Fitting a nanobody to a nucleotidyltransferase domain

An asparagine projected from a helix of the target, a nucleotidyltransferase domain-containing protein from an unclassified Arthrobacter, into a cluster of nanobody side chains. Beside it ran a strand with an accessible backbone and hydrophobic side chains. All structures here were computed rather than measured, so every effect on binding is a prediction.

Target sequence: MRLQNPLSVVTPTLEAGILHVLARADASFTVPKIQGLMPDAGSLNGLRQAIARLVQQGIVLEERHGNAFVYELNREHLNAGPIIEMAQTKRRLVAGMKQLVQSWYVEPLVVTMFGSAARDEMTLDSDIDLFVVLPDDAGDVLANEDLNRFSETVSKWTGNDTRLLVYQESEITPAPVFDSIMREGIHIAGERAWLERRLRTSKVVS

Starting nanobody: QVQLVESGGGLVQAGGSLRLSCAASGSSGSILFMGWYRQAPGKQRELVAAILEGEGPSYADSVKGRFTLSRDNAKNTVYLQMNSLKPEDTAVYYCNVLDRYQYWGQGTQVTVSS

Predicted complex (target, then binder):
């Protein structure tokens, strides 16, 4: 599954992306605006053809607004509710992961989703990348069981492989992967700015 | 990237012995966890035995005194010596390694006949 286009599990067409854009906001959009909000929208002509198919089925409404046509999700359509719920898949995954970590035997210092899932750039072969920092005194059987249960559950929920990048607190030293995590990561659990604070504190000690 | 090679499973009569091995190659750093899990049909996967960094082996209560875990650090290999095997020990046995990332072996069938 691609978290930035979850409707593509049902239909691997432009319609999935169009519905994802329209389902996230209670608003009307022009075709160029929809194109700009889609990471992989294809040509403007292909997008217009896909929108026309959705209008024909009544799930998307076309209205004249000034000198242009605008499009919105038909929220009275029986399929609108399920589509809106599917459009929230990434948010629901993040919330579910927060709840899973609350049940861990070993409390992590921080958990952050990073990589293509965080950047909205997933392909069908993409992993869900998660960064985990554990206290130095935590490296036991219970911590490994927490990590194994977490990765397995996330993989069952998404159909994607889950890759946990695991560090102990004392192992955190400057590395390029941490720059990506700090810039583009989505916070799951622990202290939101833990990594940033840890690396800044390391630079001050001389 | 770590690659795991598992061996040593098979069919054995109750009271018999088997020795499982798991060789980890391609590790770029410290291995924080090496151990064995098992899963019987229709049951949840359970920890059998593990060696942690800087600690001795730990065992599930159901296998204490019958199974012995050892590690060859030079080869990055763990061995599970399984003695006094019971039909209840029948399961697929999975090697699990934590080296920064999690790795699982493909599984080795152990079948203990009565």
């Amino acid at each position: 599954m691609r978290l930035q286009n979850p409707l593509s599990v049902v239909t691997p067409t432009l319609e999935a992306g169009i519905l994802h854009v329209l389902a996230r906001a209670d608003a009307s959009f022009t075709v160029p605006k929809i194109q700009g909000l889609m990471p992989d929208a294809g040509s403007l002509n292909g997008l217009r053809q896909a929108i026309a198919r959705l209008v024909q089925q009544g799930i998307v409404l076309e209205e004249r607004h000034g000198n242009a046509f605008v499009y919105e999700l038909n929220r009275e359509h029986l399929n609108a509710g399920p589509i809106i719920e599917m459009a929230q898949t990434k948010r629901r995954l993040v919330a579910g992961m927060k709840q899973l970590v609350q049940s861990w035997y070993v409390e992590p210092l921080v958990v952050t989703m990073f990589g293509s899932a965080a950047r909205d750039e997933m392909t069908l072969d993409s992993d869900i990348d998660l960064f985990v920092v554990l206290p130095d005194d935590a490296g036991d059987v219970l911590a490994n069981e927490d990590l194994n249960r977490f990765s397995e559950t996330v993989s069952k929920w998404t159909g994607n492989d889950t890759r946990l990048l695991v560090y102990q607190e004392s192992e955190i030293t400057p590395a390029p992967v941490f720059d990506s995590i700090m810039r583009e990561g989505i916070h799951i659990a622990g202290e939101r700015a833990w990594l940033e604070r840890r690396l800044r504190t390391s630079k001050v000690v001389s | 990237q770590v690659q795991l090679v598992e061996s040593g499973g098979g069919l054995v009569q109750a009271g018999g012995s088997l020795r499982l091995s798991c060789a980890a190659s391609g590790s770029s750093g410290s291995i924080l966890f090496m151990g064995w899990y098992r899963q019987a049909p229709g049951k949840q996967r359970e920890l059998v035995a593990a060696i942690l960094e800087g600690e001795g082996p730990s065992y599930a209560d159901s296998v204490k005194g019958r199974f012995t875990l050892s590690r060859d650090n030079a080869k990055n290999t763990v061995y599970l010596q399984m003695n006094s095997l019971k039909p209840e020990d029948t399961a697929v046995y999975y090697c699990n390694v934590l080296d920064r990332y999690q790795y699982w072996g493909q599984g080795t069938q152990v079948t203990v006949s009565s």

Numbering is sequential along each chain, without an antibody scheme. That asparagine was the target's Asn148, initially hydrogen-bonded to the nanobody's Tyr37, Asn96 and Gln102, while the CDR3 loop lay along the target's strand from Arg163 to Tyr167. Every mutation was in the nanobody, and each mutant was compared with the parent sequence, the best design up to that point.

Changing leucine 98 to phenylalanine, in CDR3, was strongly disfavored by the calculation. Leucine had rested against the target's Val166, but the mutant could not be placed reliably, leaving the cause unclear.

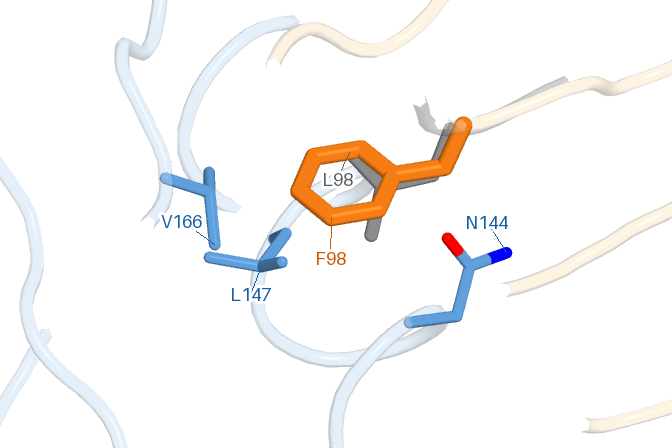
Leucine 98 to phenylalanine, overlaid on the parent's pose near Asn144, Leu147 and Val166, with the old side chain gray, the new one orange and target residues blue. Throughout, dashed lines are the polar contacts of just the one model drawn; the discussion ignores those that don't recur across predictions.

Arginine 100 to valine, also in CDR3, was strongly disfavored. Arginine had touched the target's Leu165 and Tyr167, made a backbone hydrogen bond with Val166 and formed a salt bridge with Glu171. No dependable complex emerged, perhaps because valine lacks both the reach and the charge.

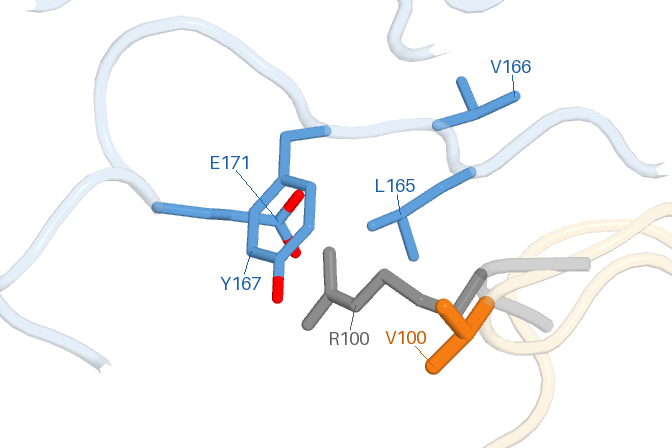
Arginine 100 to valine, overlaid on the parent's pose near Leu165, Val166, Tyr167 and Glu171.

Together, leucine 98 to phenylalanine, arginine 100 to lysine and tyrosine 101 to tryptophan were strongly favored by the calculation. Phe98 reached beyond the target's Val166 to Leu147, Asn148 and Leu164. Lys100 kept the backbone bond and the salt bridge. Trp101 retained tyrosine's contacts with the target's Arg163, Leu164 and Leu165, and its broader ring added Phe114 and Asp129. Since Phe98 had fared badly alone, its effect evidently depended on its neighbors, and no single mutation could take the credit. This became the parent sequence.

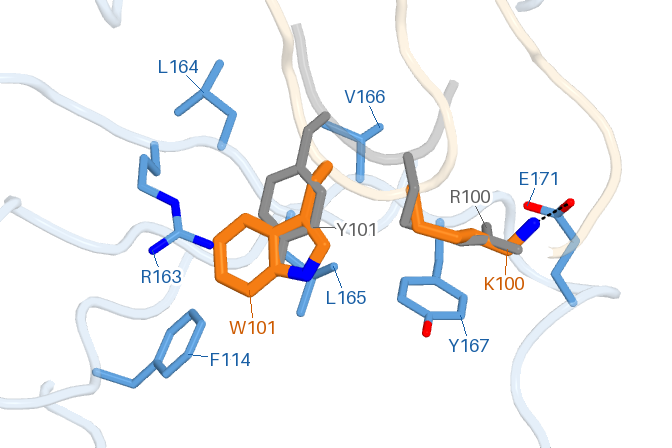
Arginine 100 to lysine and tyrosine 101 to tryptophan, with the target's Phe114, Arg163 to Tyr167, and Glu171.

The calculation strongly disfavored leucine 52 to methionine with lysine 100 to glutamate. Leu52, in CDR2, had lain against the target's loop at Gly139 and Asp140. The mutant's placement was uncertain, but putting a negative charge where lysine had paired with the target's Glu171 was a plausible liability.

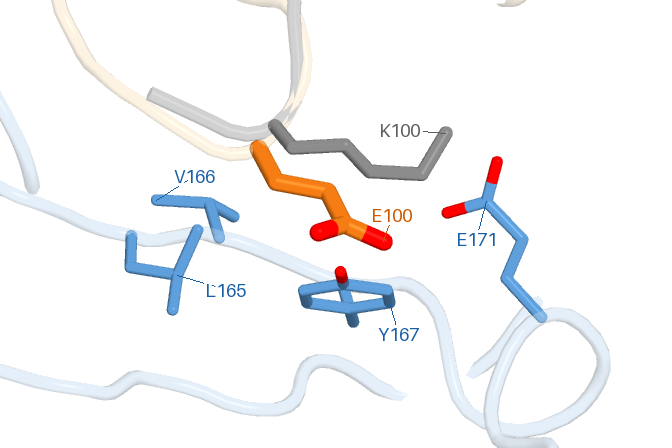
Lysine 100 to glutamate, overlaid on the parent's pose near Tyr167 and Glu171.

Leucine 32 to alanine, phenylalanine 33 to serine and tryptophan 101 to tyrosine were strongly disfavored as a group. In CDR1, Leu32 had touched the target's Gln168, and Phe33 its Ala143 and Asn144. All three side chains shrank, so lost packing may explain why no convincing complex formed.

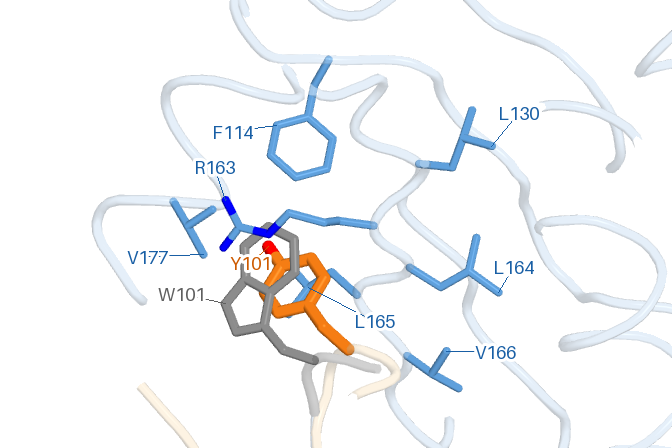
Tryptophan 101 to tyrosine, overlaid on the parent's pose near Phe114, Arg163 and Leu165.

A mutant combining leucine 52 to asparagine, phenylalanine 98 to leucine and lysine 100 to tryptophan was heavily disfavored. It lacked both the ring between the target's helix and strand and the charge facing Glu171. Without a trustworthy model, these losses could not be separated from the more polar residue at 52.

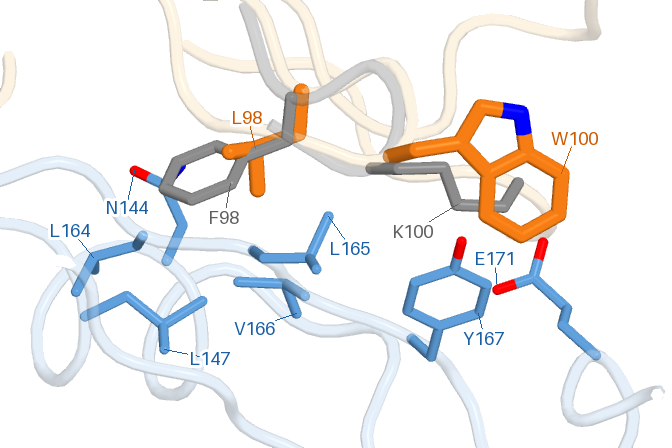
Lysine 100 to tryptophan and phenylalanine 98 to leucine, overlaid on the parent's pose near Leu147, Val166 and Glu171.

On its own, phenylalanine 98 to valine was strongly disfavored. The position of the nanobody became uncertain. Valine is hydrophobic, but was probably too short to span the gap from the target's Leu147 to Val166.

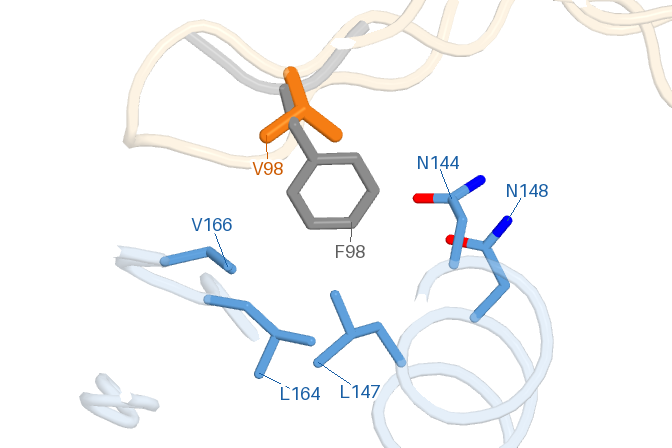
Phenylalanine 98 to valine, with the target's Leu147, Asn148, Leu164 and Val166.

Pairing phenylalanine 33 to leucine with leucine 52 to valine was also strongly disfavored by the calculation. The smaller side chains may have covered less of the target between Gly139 and Asn144, though the model was too uncertain to show it.

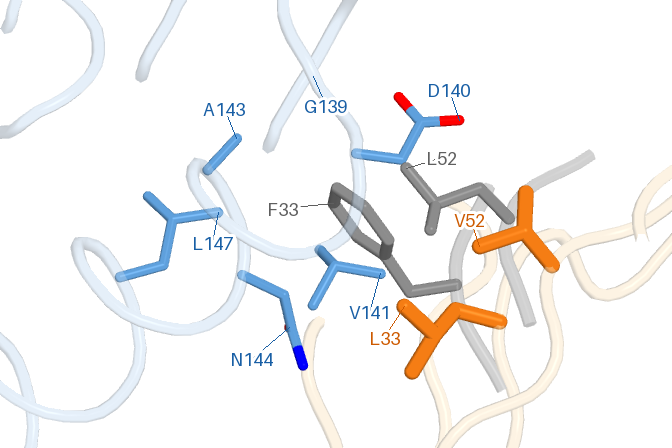
Leucine 52 to valine and phenylalanine 33 to leucine, with the target's Gly139, Asp140, Ala143 and Asn144.

Phenylalanine 33 to tyrosine, leucine 52 to histidine and glutamine 102 to tyrosine made a strongly disfavored mutant. Gln102, in CDR3, had hydrogen-bonded to the target's Asn148 and Ser151 while its backbone paired with Leu164. A rigid ring would struggle to mimic that amide, but with three mutations and no reliable complex, this remained a guess.

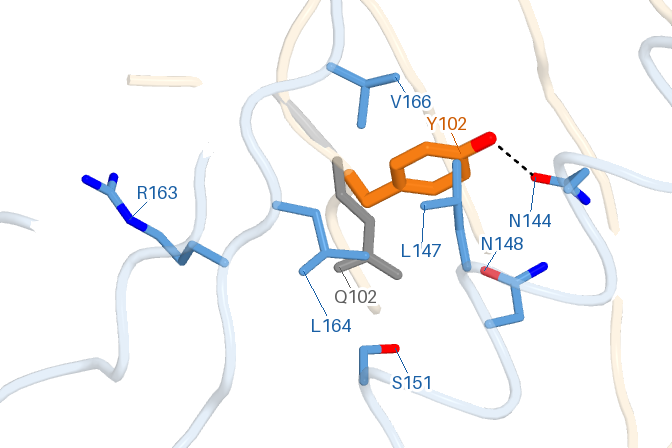
Glutamine 102 to tyrosine, with the target's Asn148, Ser151 and Leu164.

The calculation strongly disfavored phenylalanine 33 to asparagine plus lysine 100 to tryptophan. The first removed a ring from the target's helix, and the second removed the partner for Glu171. Either might account for the absence of a credible binding arrangement.

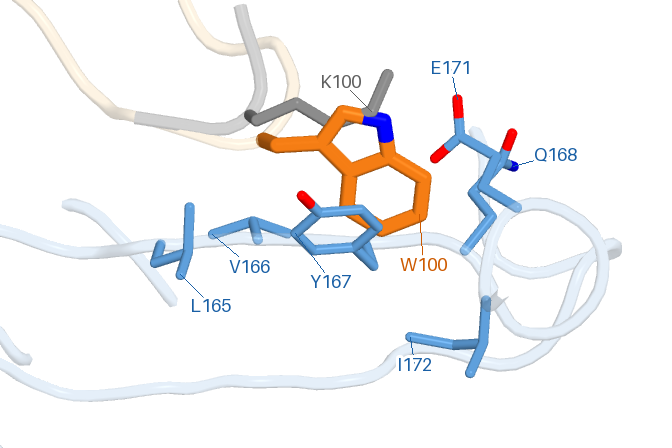
Lysine 100 to tryptophan, overlaid on the parent's pose near Tyr167 and Glu171.

Leucine 52 to tyrosine with serine 58 to arginine, both in CDR2, was favored by the calculation. Tyr52 still touched the target's Gly139 and Asp140, and Arg58 still touched Val141. The nanobody's Phe33 and Ala50 now met Val141 too, while Leu47 left it. Tyr37 and Asn96 lost their hydrogen bonds to the target's Asn144, and the nanobody's Glu55 came near the like-charged Asp140. Larger side chains may have covered this patch better, but the mixed changes offered no clear explanation. The pair was carried into the parent sequence.

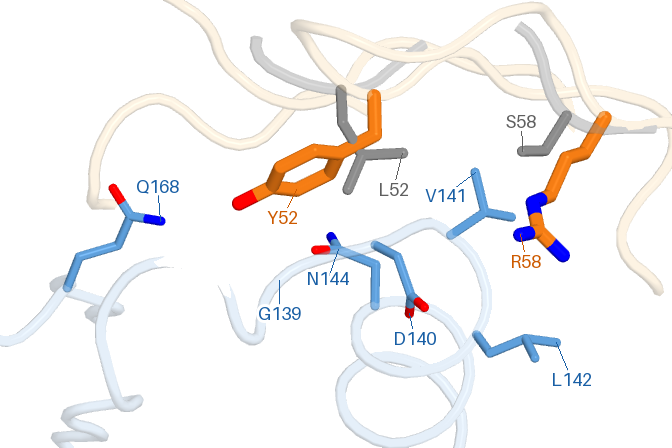
Leucine 52 to tyrosine and serine 58 to arginine, with the target's Gly139, Asp140 and Val141.

Asparagine 96 to phenylalanine, phenylalanine 98 to isoleucine and lysine 100 to aspartate were together strongly disfavored, and gave no dependable complex. Likely costs included Asn96's hydrogen bond to the target's Asn148, the ring's packing, and an acid facing Glu171.

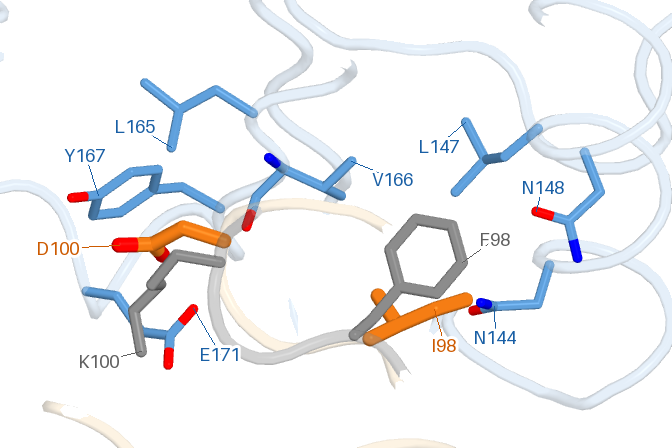
Lysine 100 to aspartate and phenylalanine 98 to isoleucine, overlaid on the parent's pose near Leu147, Val166 and Glu171.

Phenylalanine 98 to tyrosine with tryptophan 101 to histidine was heavily disfavored. Both rings became more polar, which may have suited the target's Leu147, Val166, Phe114 and Leu165 poorly. The new contacts could not be established.

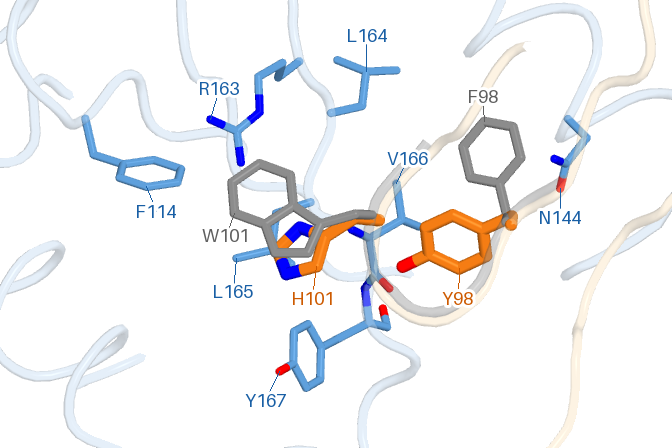
Phenylalanine 98 to tyrosine and tryptophan 101 to histidine, overlaid on the parent's pose near Phe114, Leu165 and Val166.

The single mutation phenylalanine 98 to histidine was strongly disfavored, with no reliable placement. Phenylalanine had lain against the target's Asn144, Leu147, Asn148 and Val166, and a smaller, polar ring was apparently a poor substitute.

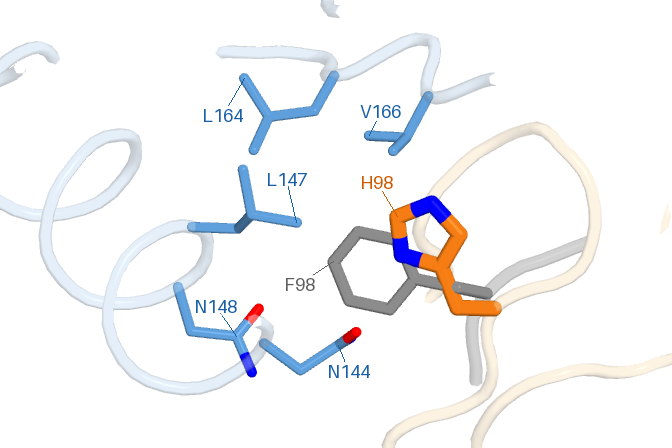
Phenylalanine 98 to histidine, overlaid on the parent's pose near Asn144, Leu147 and Val166.

The calculation strongly disfavored phenylalanine 98 to arginine. This model was also uncertain, but burying a charge beside the target's Leu147 and Val166 would probably be costly.

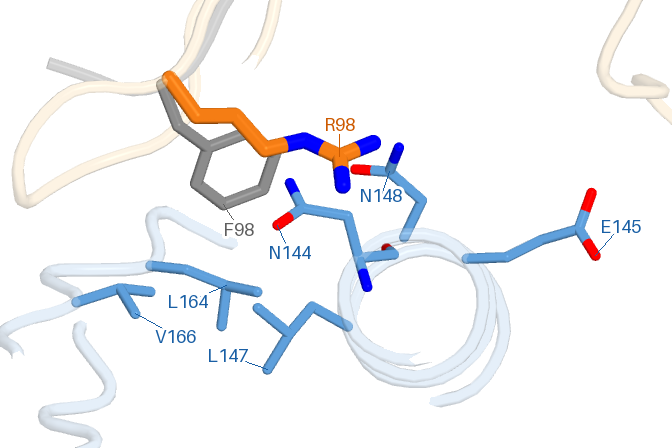
Phenylalanine 98 to arginine, overlaid on the parent's pose near Leu147, Asn148 and Val166.

Phenylalanine 98 to tyrosine, this time alone, was strongly disfavored. Here the complex could be modeled: Tyr98 kept the target's Leu147 and Val166, lost Asn144, and hydrogen-bonded to Asn148 instead of packing against it. The nanobody's Leu47 shifted from Glu145 to Val141, while Phe33 lost its packing on Val141 and Tyr37 its packing on Asn148. The new hydrogen bond seemingly did not repay the disturbed fit.

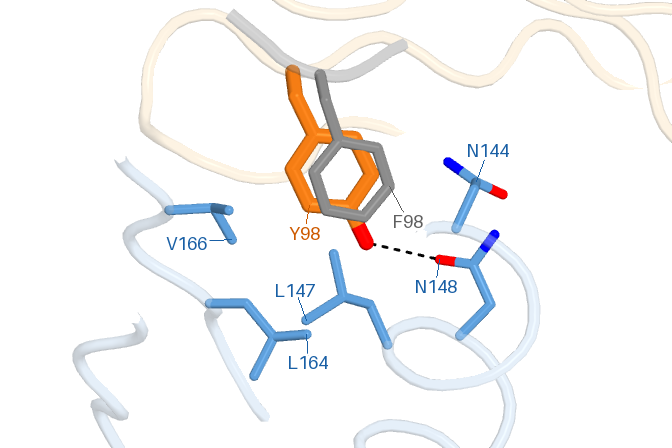
Phenylalanine 98 to tyrosine, with the target's Asn144, Leu147, Asn148 and Val166.

Leucine 32 to phenylalanine, in CDR1, was favored by the calculation. Leucine had touched the target's Gln168, whereas the ring settled against Val166, plausibly a better partner for a nonpolar side chain. The mutation was kept.

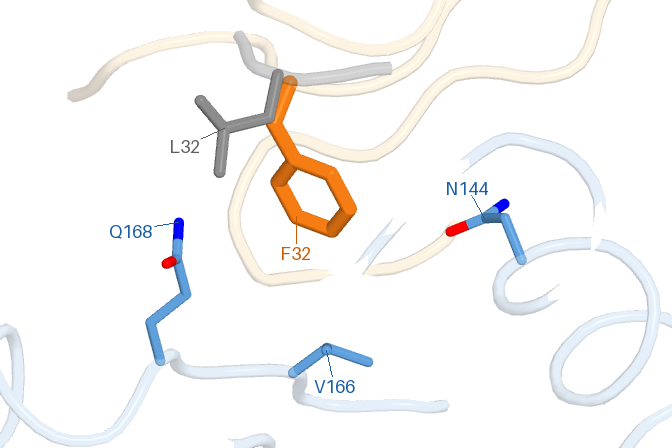
Leucine 32 to phenylalanine, with the target's Asn144, Val166 and Gln168.

That mutant was the best design overall, strongly favored over the start and with a confidently predicted interface. It carried Phe32, Tyr52, Arg58, Phe98, Lys100 and Trp101.

Final nanobody: QVQLVESGGGLVQAGGSLRLSCAASGSSGSIFFMGWYRQAPGKQRELVAAIYEGEGPRYADSVKGRFTLSRDNAKNTVYLQMNSLKPEDTAVYYCNVFDKWQYWGQGTQVTVSS

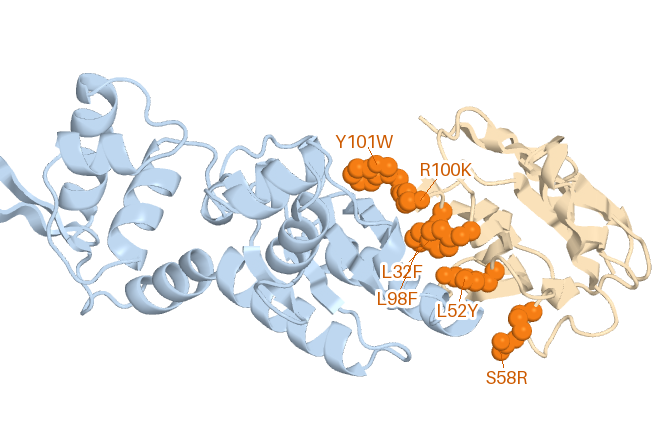
The final complex, with the target pale blue, the nanobody pale orange and side chains that differ from the start as orange spheres.

For this target, the predictions favored a CDR3 whose backbone paired with the strand at Leu164 and Val166. With Lys100 and Trp101 in place, position 98 wanted phenylalanine between helix and strand; smaller, polar and charged replacements all fared badly, as did tyrosine. The best designs had a positive residue at 100 facing the target's Glu171 and a broad ring at 101 over Phe114 and Leu165. They also kept the nanobody's Tyr37, Asn96 and Gln102 as hydrogen-bond partners for Asn148, although none was tested alone.

At the edges, the predictions favored phenylalanine at 32 against the target's Val166, and Tyr52 with Arg58, as a pair, over Gly139 to Val141, alongside the original Phe33. They argued against removing or reversing the charge at 100 and, less directly, against shrinking the side chains at 33, 52 and 101.